Single replacements in a nanobody against a Bosea DUF4326 protein

The target is a DUF4326 domain-containing protein from Bosea, possibly just one domain of it: MSAPIRLQLSRRKGFDLQAVSQATNGLDAINVARPSILGNPFIVGTHGTRAECVRLFLAICDGLVPLTLGDGVFEAARAYPYVVEAQTRRLKGKNLACWCTRPKPGEADLCHAAVLLGWVNNDDVETRRAALLPICEAVR

The starting nanobody, numbered sequentially along the chain: DVQLQESGGGLVQAGGSLRLSCAASGSSIRRYIAGWWRQAPGKEREFVARIGLLGDTDLADSVKGRFTISIDSAENTLALQMNRLKPEDTAVYYCFAELSDSYWGQGTQVTVSS

A model of the two together, with the target as the first chain:
Amino acid sequence: MSAPIRLQLSRRKGFDLQAVSQATNGLDAINVARPSILGNPFIVGTHGTRAECVRLFLAICDGLVPLTLGDGVFEAARAYPYVVEAQTRRLKGKNLACWCTRPKPGEADLCHAAVLLGWVNNDDVETRRAALLPICEAVR
Amino acid sequence: DVQLQESGGGLVQAGGSLRLSCAASGSSIRRYIAGWWRQAPGKEREFVARIGLLGDTDLADSVKGRFTISIDSAENTLALQMNRLKPEDTAVYYCFAELSDSYWGQGTQVTVSS
Repeated sequence: MSAPIRLQLSRRKGFDLQAVSQATNGLDAINVARPSILGNPFIVGTHGTRAECVRLFLAICDGLVPLTLGDGVFEAARAYPYVVEAQTRRLKGKNLACWCTRPKPGEADLCHAAVLLGWVNNDDVETRRAALLPICEAVR
Repeated sequence: DVQLQESGGGLVQAGGSLRLSCAASGSSIRRYIAGWWRQAPGKEREFVARIGLLGDTDLADSVKGRFTISIDSAENTLALQMNRLKPEDTAVYYCFAELSDSYWGQGTQVTVSS
């Protein structure tokens, strides 16, 4: 089967996420952009740059979120590893969509949906780390 | 549910080393944010070290450079390697695992003599 990929949502009239997903690689898609429960709680501009918000998203998935985040985001962040665990079966093997622009060739995909892809499609910590390494390095 | 059992505590001279183990049963320790807390007499329980779900580690400033935390997935055990021990490290050490709920071991005593 084809590997799940990150898709970009569009506001163009007639855009059909499932049709695009099927045409791309034959997989169903799930929109994980806000206001979905799977959306990145860290907002570019408010909590940092895109890279900083993705780094914070990785930290909440890892469960090592600093206690100093404030503004209620901390409460959502503490619960997030549990939310991802509960959603893993539903997300595994699906294309994941967000509004973020696709990366240029050779660049890491700085998008929480790309983090979720690497997370849910790799059950083992070692393979999960390997899948996420390009993003982890890019946001360091 | 996961059940946790610490071992490896004891008496050691300052400057020495000790390795604590925490055996996990009922579930894989890798499914949890896992770590160690400690409590000295008359003090509140304090954070020592933890491993996140992606395997990254976080250690308290007071133990950085001296302590190392690790998981042996094959043995389903969490370990704390404690080097250059100080009398201030004397405490009961508790193994800890958390996701939606929190699970704790019963503790193991570490005593560092001058």

All structures and binding outcomes here are computed predictions, not measurements.

The first mutant is L to F at position 53, in CDR2. The leucine packs against target D62, P81 and W119 and makes backbone hydrogen bonds with D62. It seems from the prediction that this variant binds less strongly than the starting design, which stays the reference. No reliable pose emerges; the ring may be too bulky here.

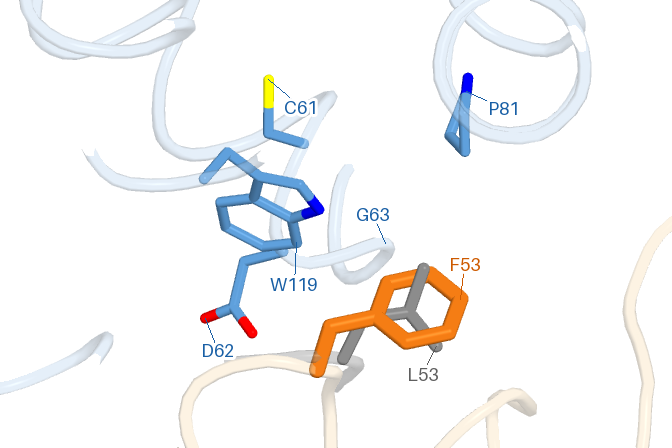
L to F at position 53 near target D62, P81 and W119, with the old side chain gray, the new one orange and target residues blue. Throughout, dashed lines are the polar contacts of just the one model drawn; some don't hold up in repeat predictions, and the text doesn't count them.

Next door is G to Y at position 52, where the glycine only grazes target D62 and L64. The prediction: a much worse binder. The complex cannot be modelled with confidence, perhaps because there is no room for a large side chain.

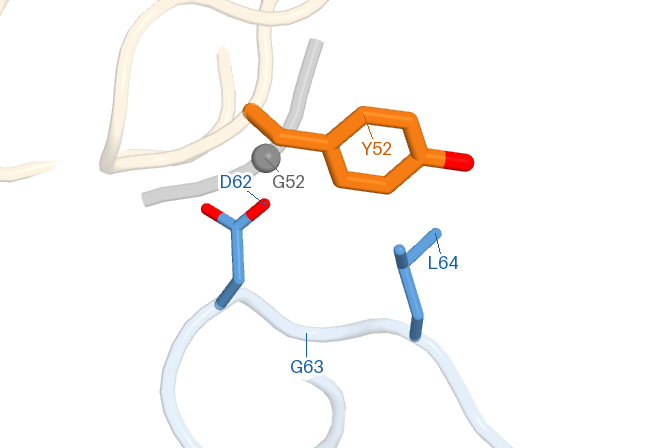
G to Y at position 52, with target D62, G63 and L64.

In CDR3, S to R at position 100 replaces a serine resting against target Y82. Predicted affinity increases, and this mutant becomes the reference. The arginine keeps the packing and adds a hydrogen bond to Y82, probably thanks to its longer reach and polar tip.

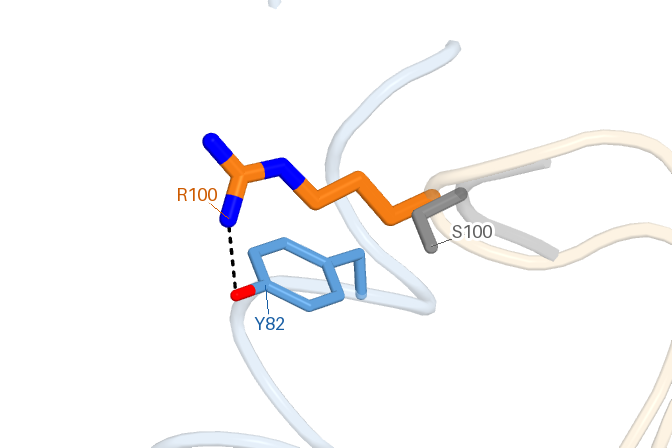
S to R at position 100, with target Y82.

R to L at position 100 then replaces that arginine, which both packs and hydrogen bonds with target Y82. This variant appears to bind far less strongly in the model, so arginine stays. There is no dependable pose, but a leucine side chain cannot supply the hydrogen bond.

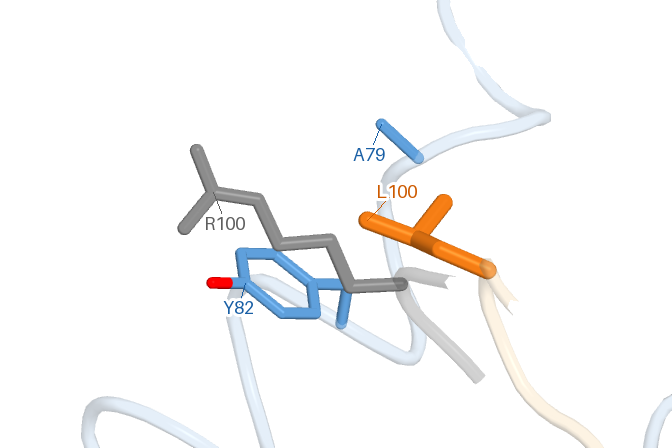
R to L at position 100, with target A79 and Y82.

L to K at position 99 changes a leucine lying against target P81, Y82 and E85. The computed result: a worse binder. Lysine forms a salt bridge with E85 and keeps Y82 contact, now with a backbone hydrogen bond, while binder E98 gains a salt bridge to target R78. The P81 packing goes, however, and the new polar contacts apparently do not make up for it.

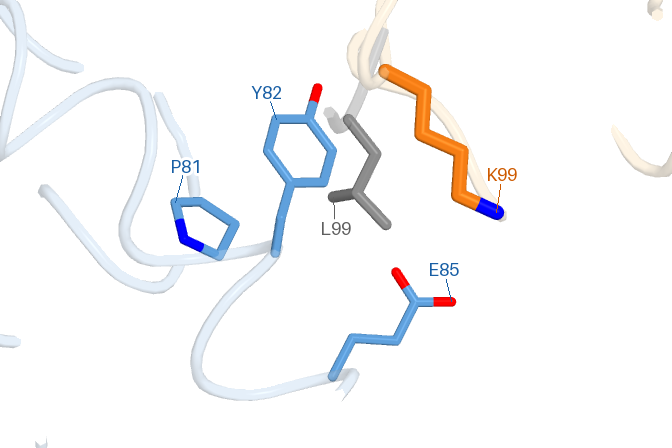
L to K at position 99, with target P81, Y82 and E85.

R to T at position 50 shortens a CDR2 arginine that packs on target L64 and L67 and hydrogen bonds to the backbone of V65. Modelled affinity decreases. Threonine reaches only L64, and binder framework residue F47 also loses target L67. Arginine's length likely helps hold this stretch of target loop.

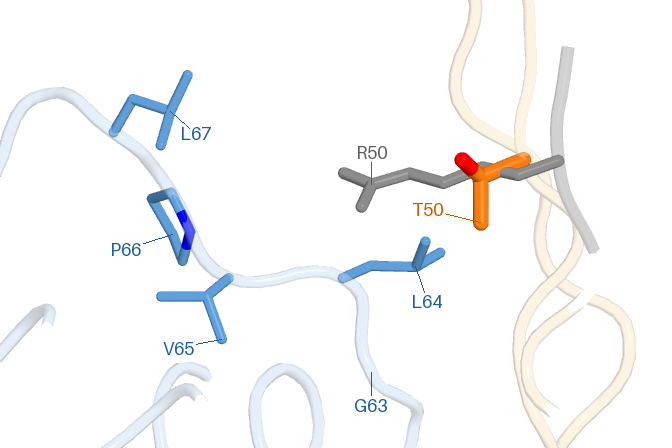
R to T at position 50, with target L64, V65 and L67.

L to Y at position 99 puts an aromatic ring in place of the leucine against target P81, Y82 and E85. The variant is predicted to bind far less strongly than the reference, with no trustworthy pose. Taken with the lysine result, this suggests the site prefers a compact nonpolar side chain.

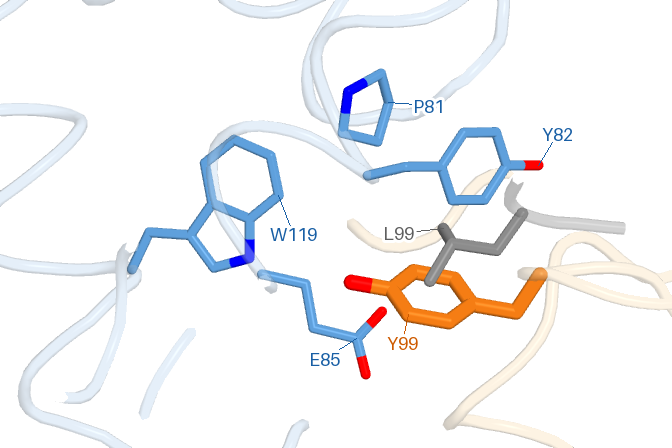
L to Y at position 99, with target P81, Y82 and E85.

L to M at position 53 trades the branched side chain touching target D62, P81 and W119 for a linear one. The prediction: a much worse binder. The backbone hydrogen bonds and W119 contact survive, but packing on D62 and P81 is lost. Leucine's shape seems to matter as well as its hydrophobicity.

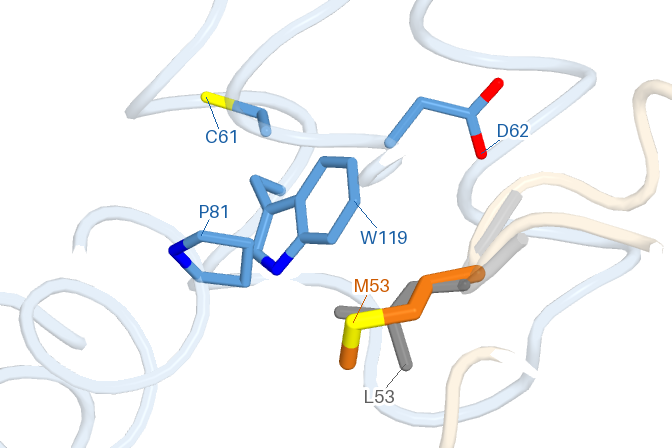
L to M at position 53, with target D62, P81 and W119.

In CDR1, R to M at position 31 removes an arginine that only brushes target E85 in the current reference. Computed affinity falls sharply. Methionine makes no lasting target contact. So light a contact hardly explains the drop, though the arginine forms a salt bridge with E85 in the starting design, so its charge may matter.

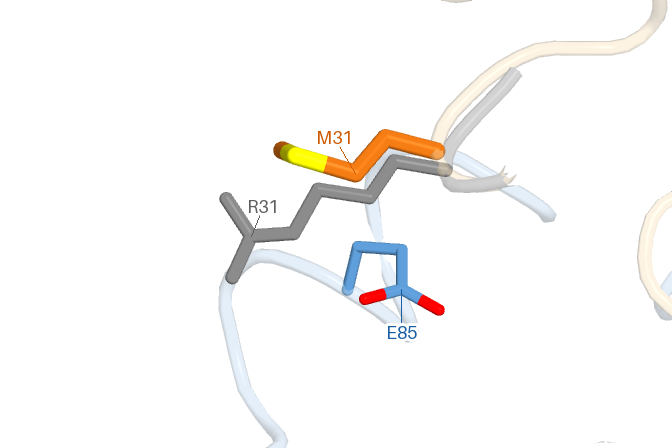
R to M at position 31, with target E85.

D to E at position 58 lengthens an aspartate that packs against target L64. This variant seems to bind less strongly in the model. Glutamate scarcely reaches L64, and binder F47 and R50 both lose target L67. The charge is the same, so the extra length probably disturbs the local fit.

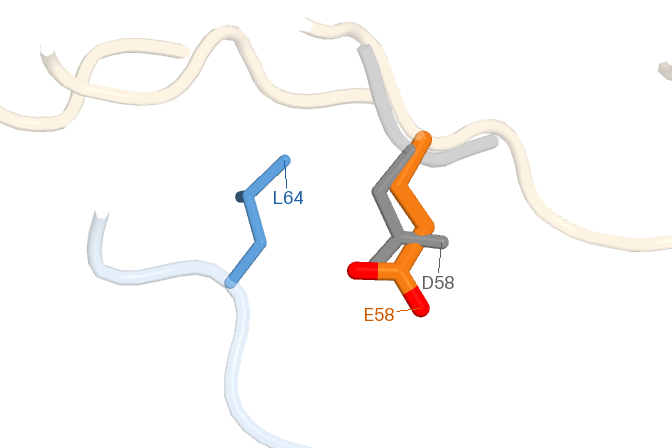
D to E at position 58, with target L64.

L to Q at position 53 puts a polar amide where leucine meets target D62, P81 and W119. The computed result: a much worse binder, with no convincing pose. An amide is plausibly a poor partner for the proline and tryptophan rings, and the phenylalanine and methionine results suggest a demanding shape too.

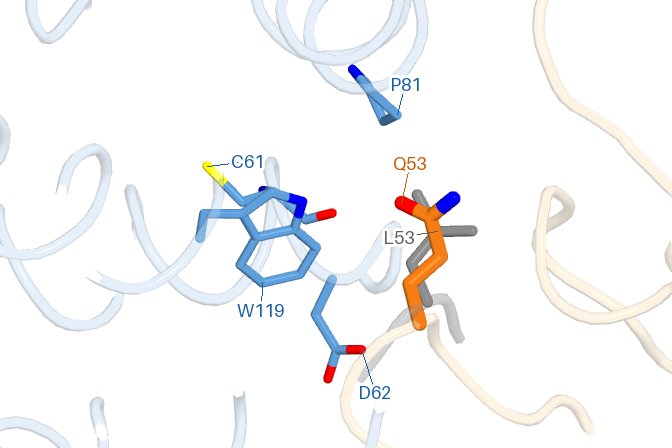
L to Q at position 53, with target D62, P81 and W119.

G to H at position 52 adds a ring to the glycine that sits lightly against target D62 and L64. Predicted affinity drops steeply, and the binder cannot be placed reliably. As with tyrosine, crowding is a reasonable guess, although no small side chain is tested here.

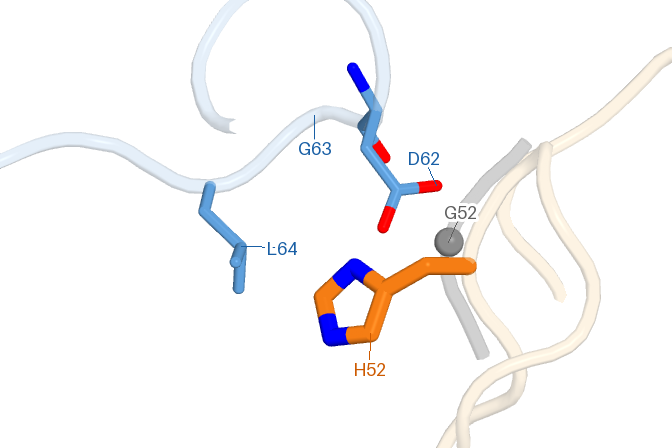
G to H at position 52, with target D62, G63 and L64.

R to F at position 100 swaps the arginine that packs and hydrogen bonds with target Y82 for a nonpolar ring. The variant is expected to bind far less strongly than the reference. Phenylalanine packs on target A79 and Y82 but lacks the hydrogen bond, and the pose shifts. Binder R30 moves from target V125 to D123, near the like-charged R128, while binder F47 loses target L67 and binder R50 loses its bond to target V65. As with leucine, a nonpolar side chain seems no substitute for arginine.

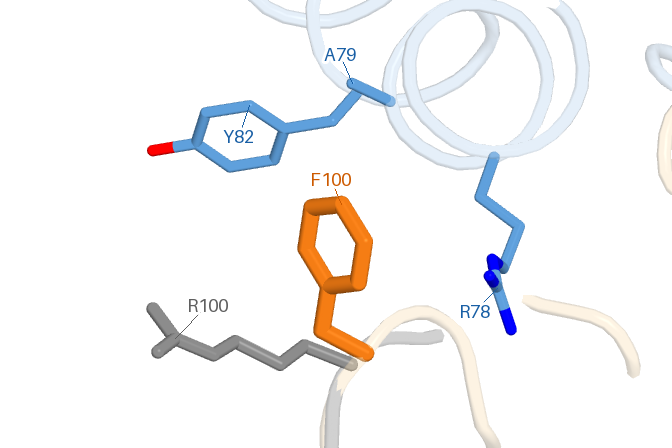
R to F at position 100, with the old binder laid onto the new pose and target R78, A79 and Y82.

G to A at position 55 adds a methyl group to a CDR2 residue that just skims target D62, V125 and R129. The prediction: a better binder, which becomes the reference and keeps the arginine at 100. Alanine makes the same faint contacts, so they do not explain the gain. It may stiffen the loop in a useful shape.

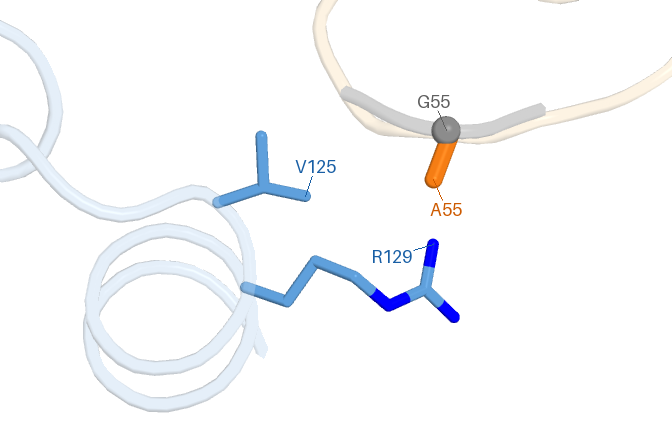
G to A at position 55, with target V125 and R129.

D to Y at position 58 replaces an aspartate that now only grazes target L64. Modelled affinity decreases greatly. Tyrosine brushes target L64 and L67 without packing well on either. The contacts say little about why, but both replacements tried here are larger than aspartate.

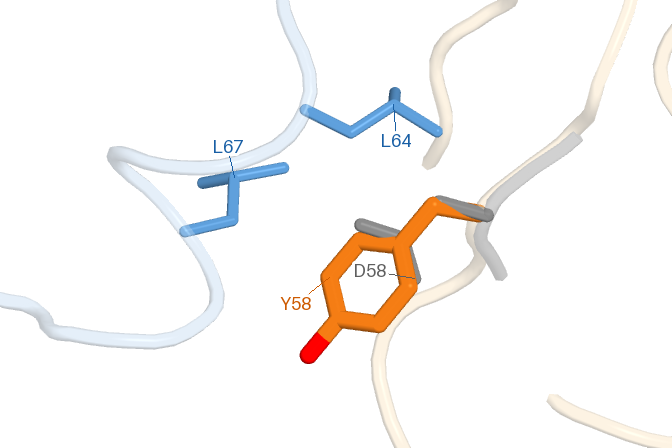
D to Y at position 58, with target L64 and L67.

L to W at position 54 enlarges a leucine nestled among target D62, W119, R128, R129 and L132, with backbone hydrogen bonds to D62 and R129. It seems from the model that this variant binds far less strongly. No credible pose results, most likely because tryptophan overfills a well-occupied pocket.

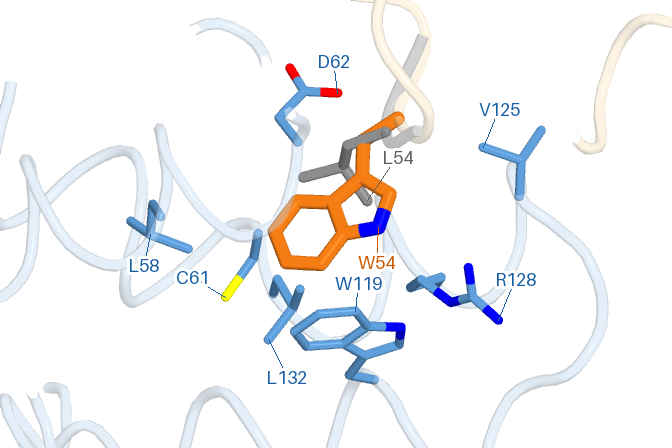
L to W at position 54, with target D62, W119, R128 and L132.

D to S at position 56 removes a charge that pairs with target R129 but also sits against the like-charged target D62. The computed result: a much worse binder. Serine hydrogen bonds to D62 but gives up the salt bridge. Binder R30 now touches target D123 and nears R128, and binder R31 bonds to the backbone of target E85, while binder F47 and R50 lose target L67 and R50 loses its bond to target V65. The salt bridge apparently outweighs any repulsion and helps set the pose.

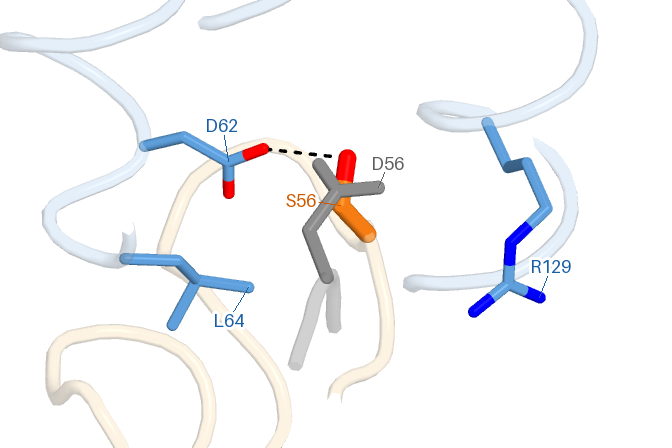
D to S at position 56, with target D62, L64 and R129.

The best design overall carries S to R at position 100 and G to A at position 55. It is predicted to bind far better than the start, with moderate confidence in the modelled interface.

Its sequence: DVQLQESGGGLVQAGGSLRLSCAASGSSIRRYIAGWWRQAPGKEREFVARIGLLADTDLADSVKGRFTISIDSAENTLALQMNRLKPEDTAVYYCFAELRDSYWGQGTQVTVSS

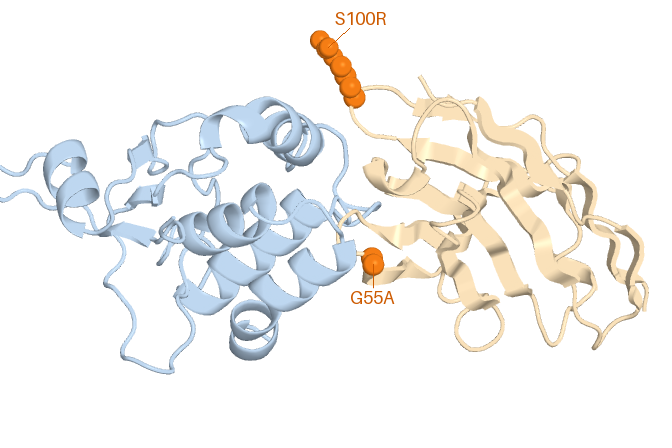
The final complex, with the target pale blue, the binder pale orange and the side chains that differ from the start as orange spheres.

For this target, the predictions favor a closely fitting CDR2. Binder L53 and L54 supply branched nonpolar side chains around target W119, with backbone hydrogen bonds to target D62. Binder D56 supplies a negative charge for target R129, and the neighbouring positions do best small, with glycine at 52 and alanine at 55. Along target L64 to L67, the preference is for the long binder R50, supported by binder F47 and the short D58.

On the target helix running from R78 to E85, the predictions favor binder L99 against P81, binder R100 hydrogen bonding to Y82 and a positive charge at binder position 31 for E85. Binder E98 also pairs with target R78 in the final model. They argue against rings at binder positions 52, 53, 54, 58 and 99, nonpolar side chains at 100, and removing the charge at 31 or 56. They also discourage trading snug leucine packing for a polar contact, even a salt bridge.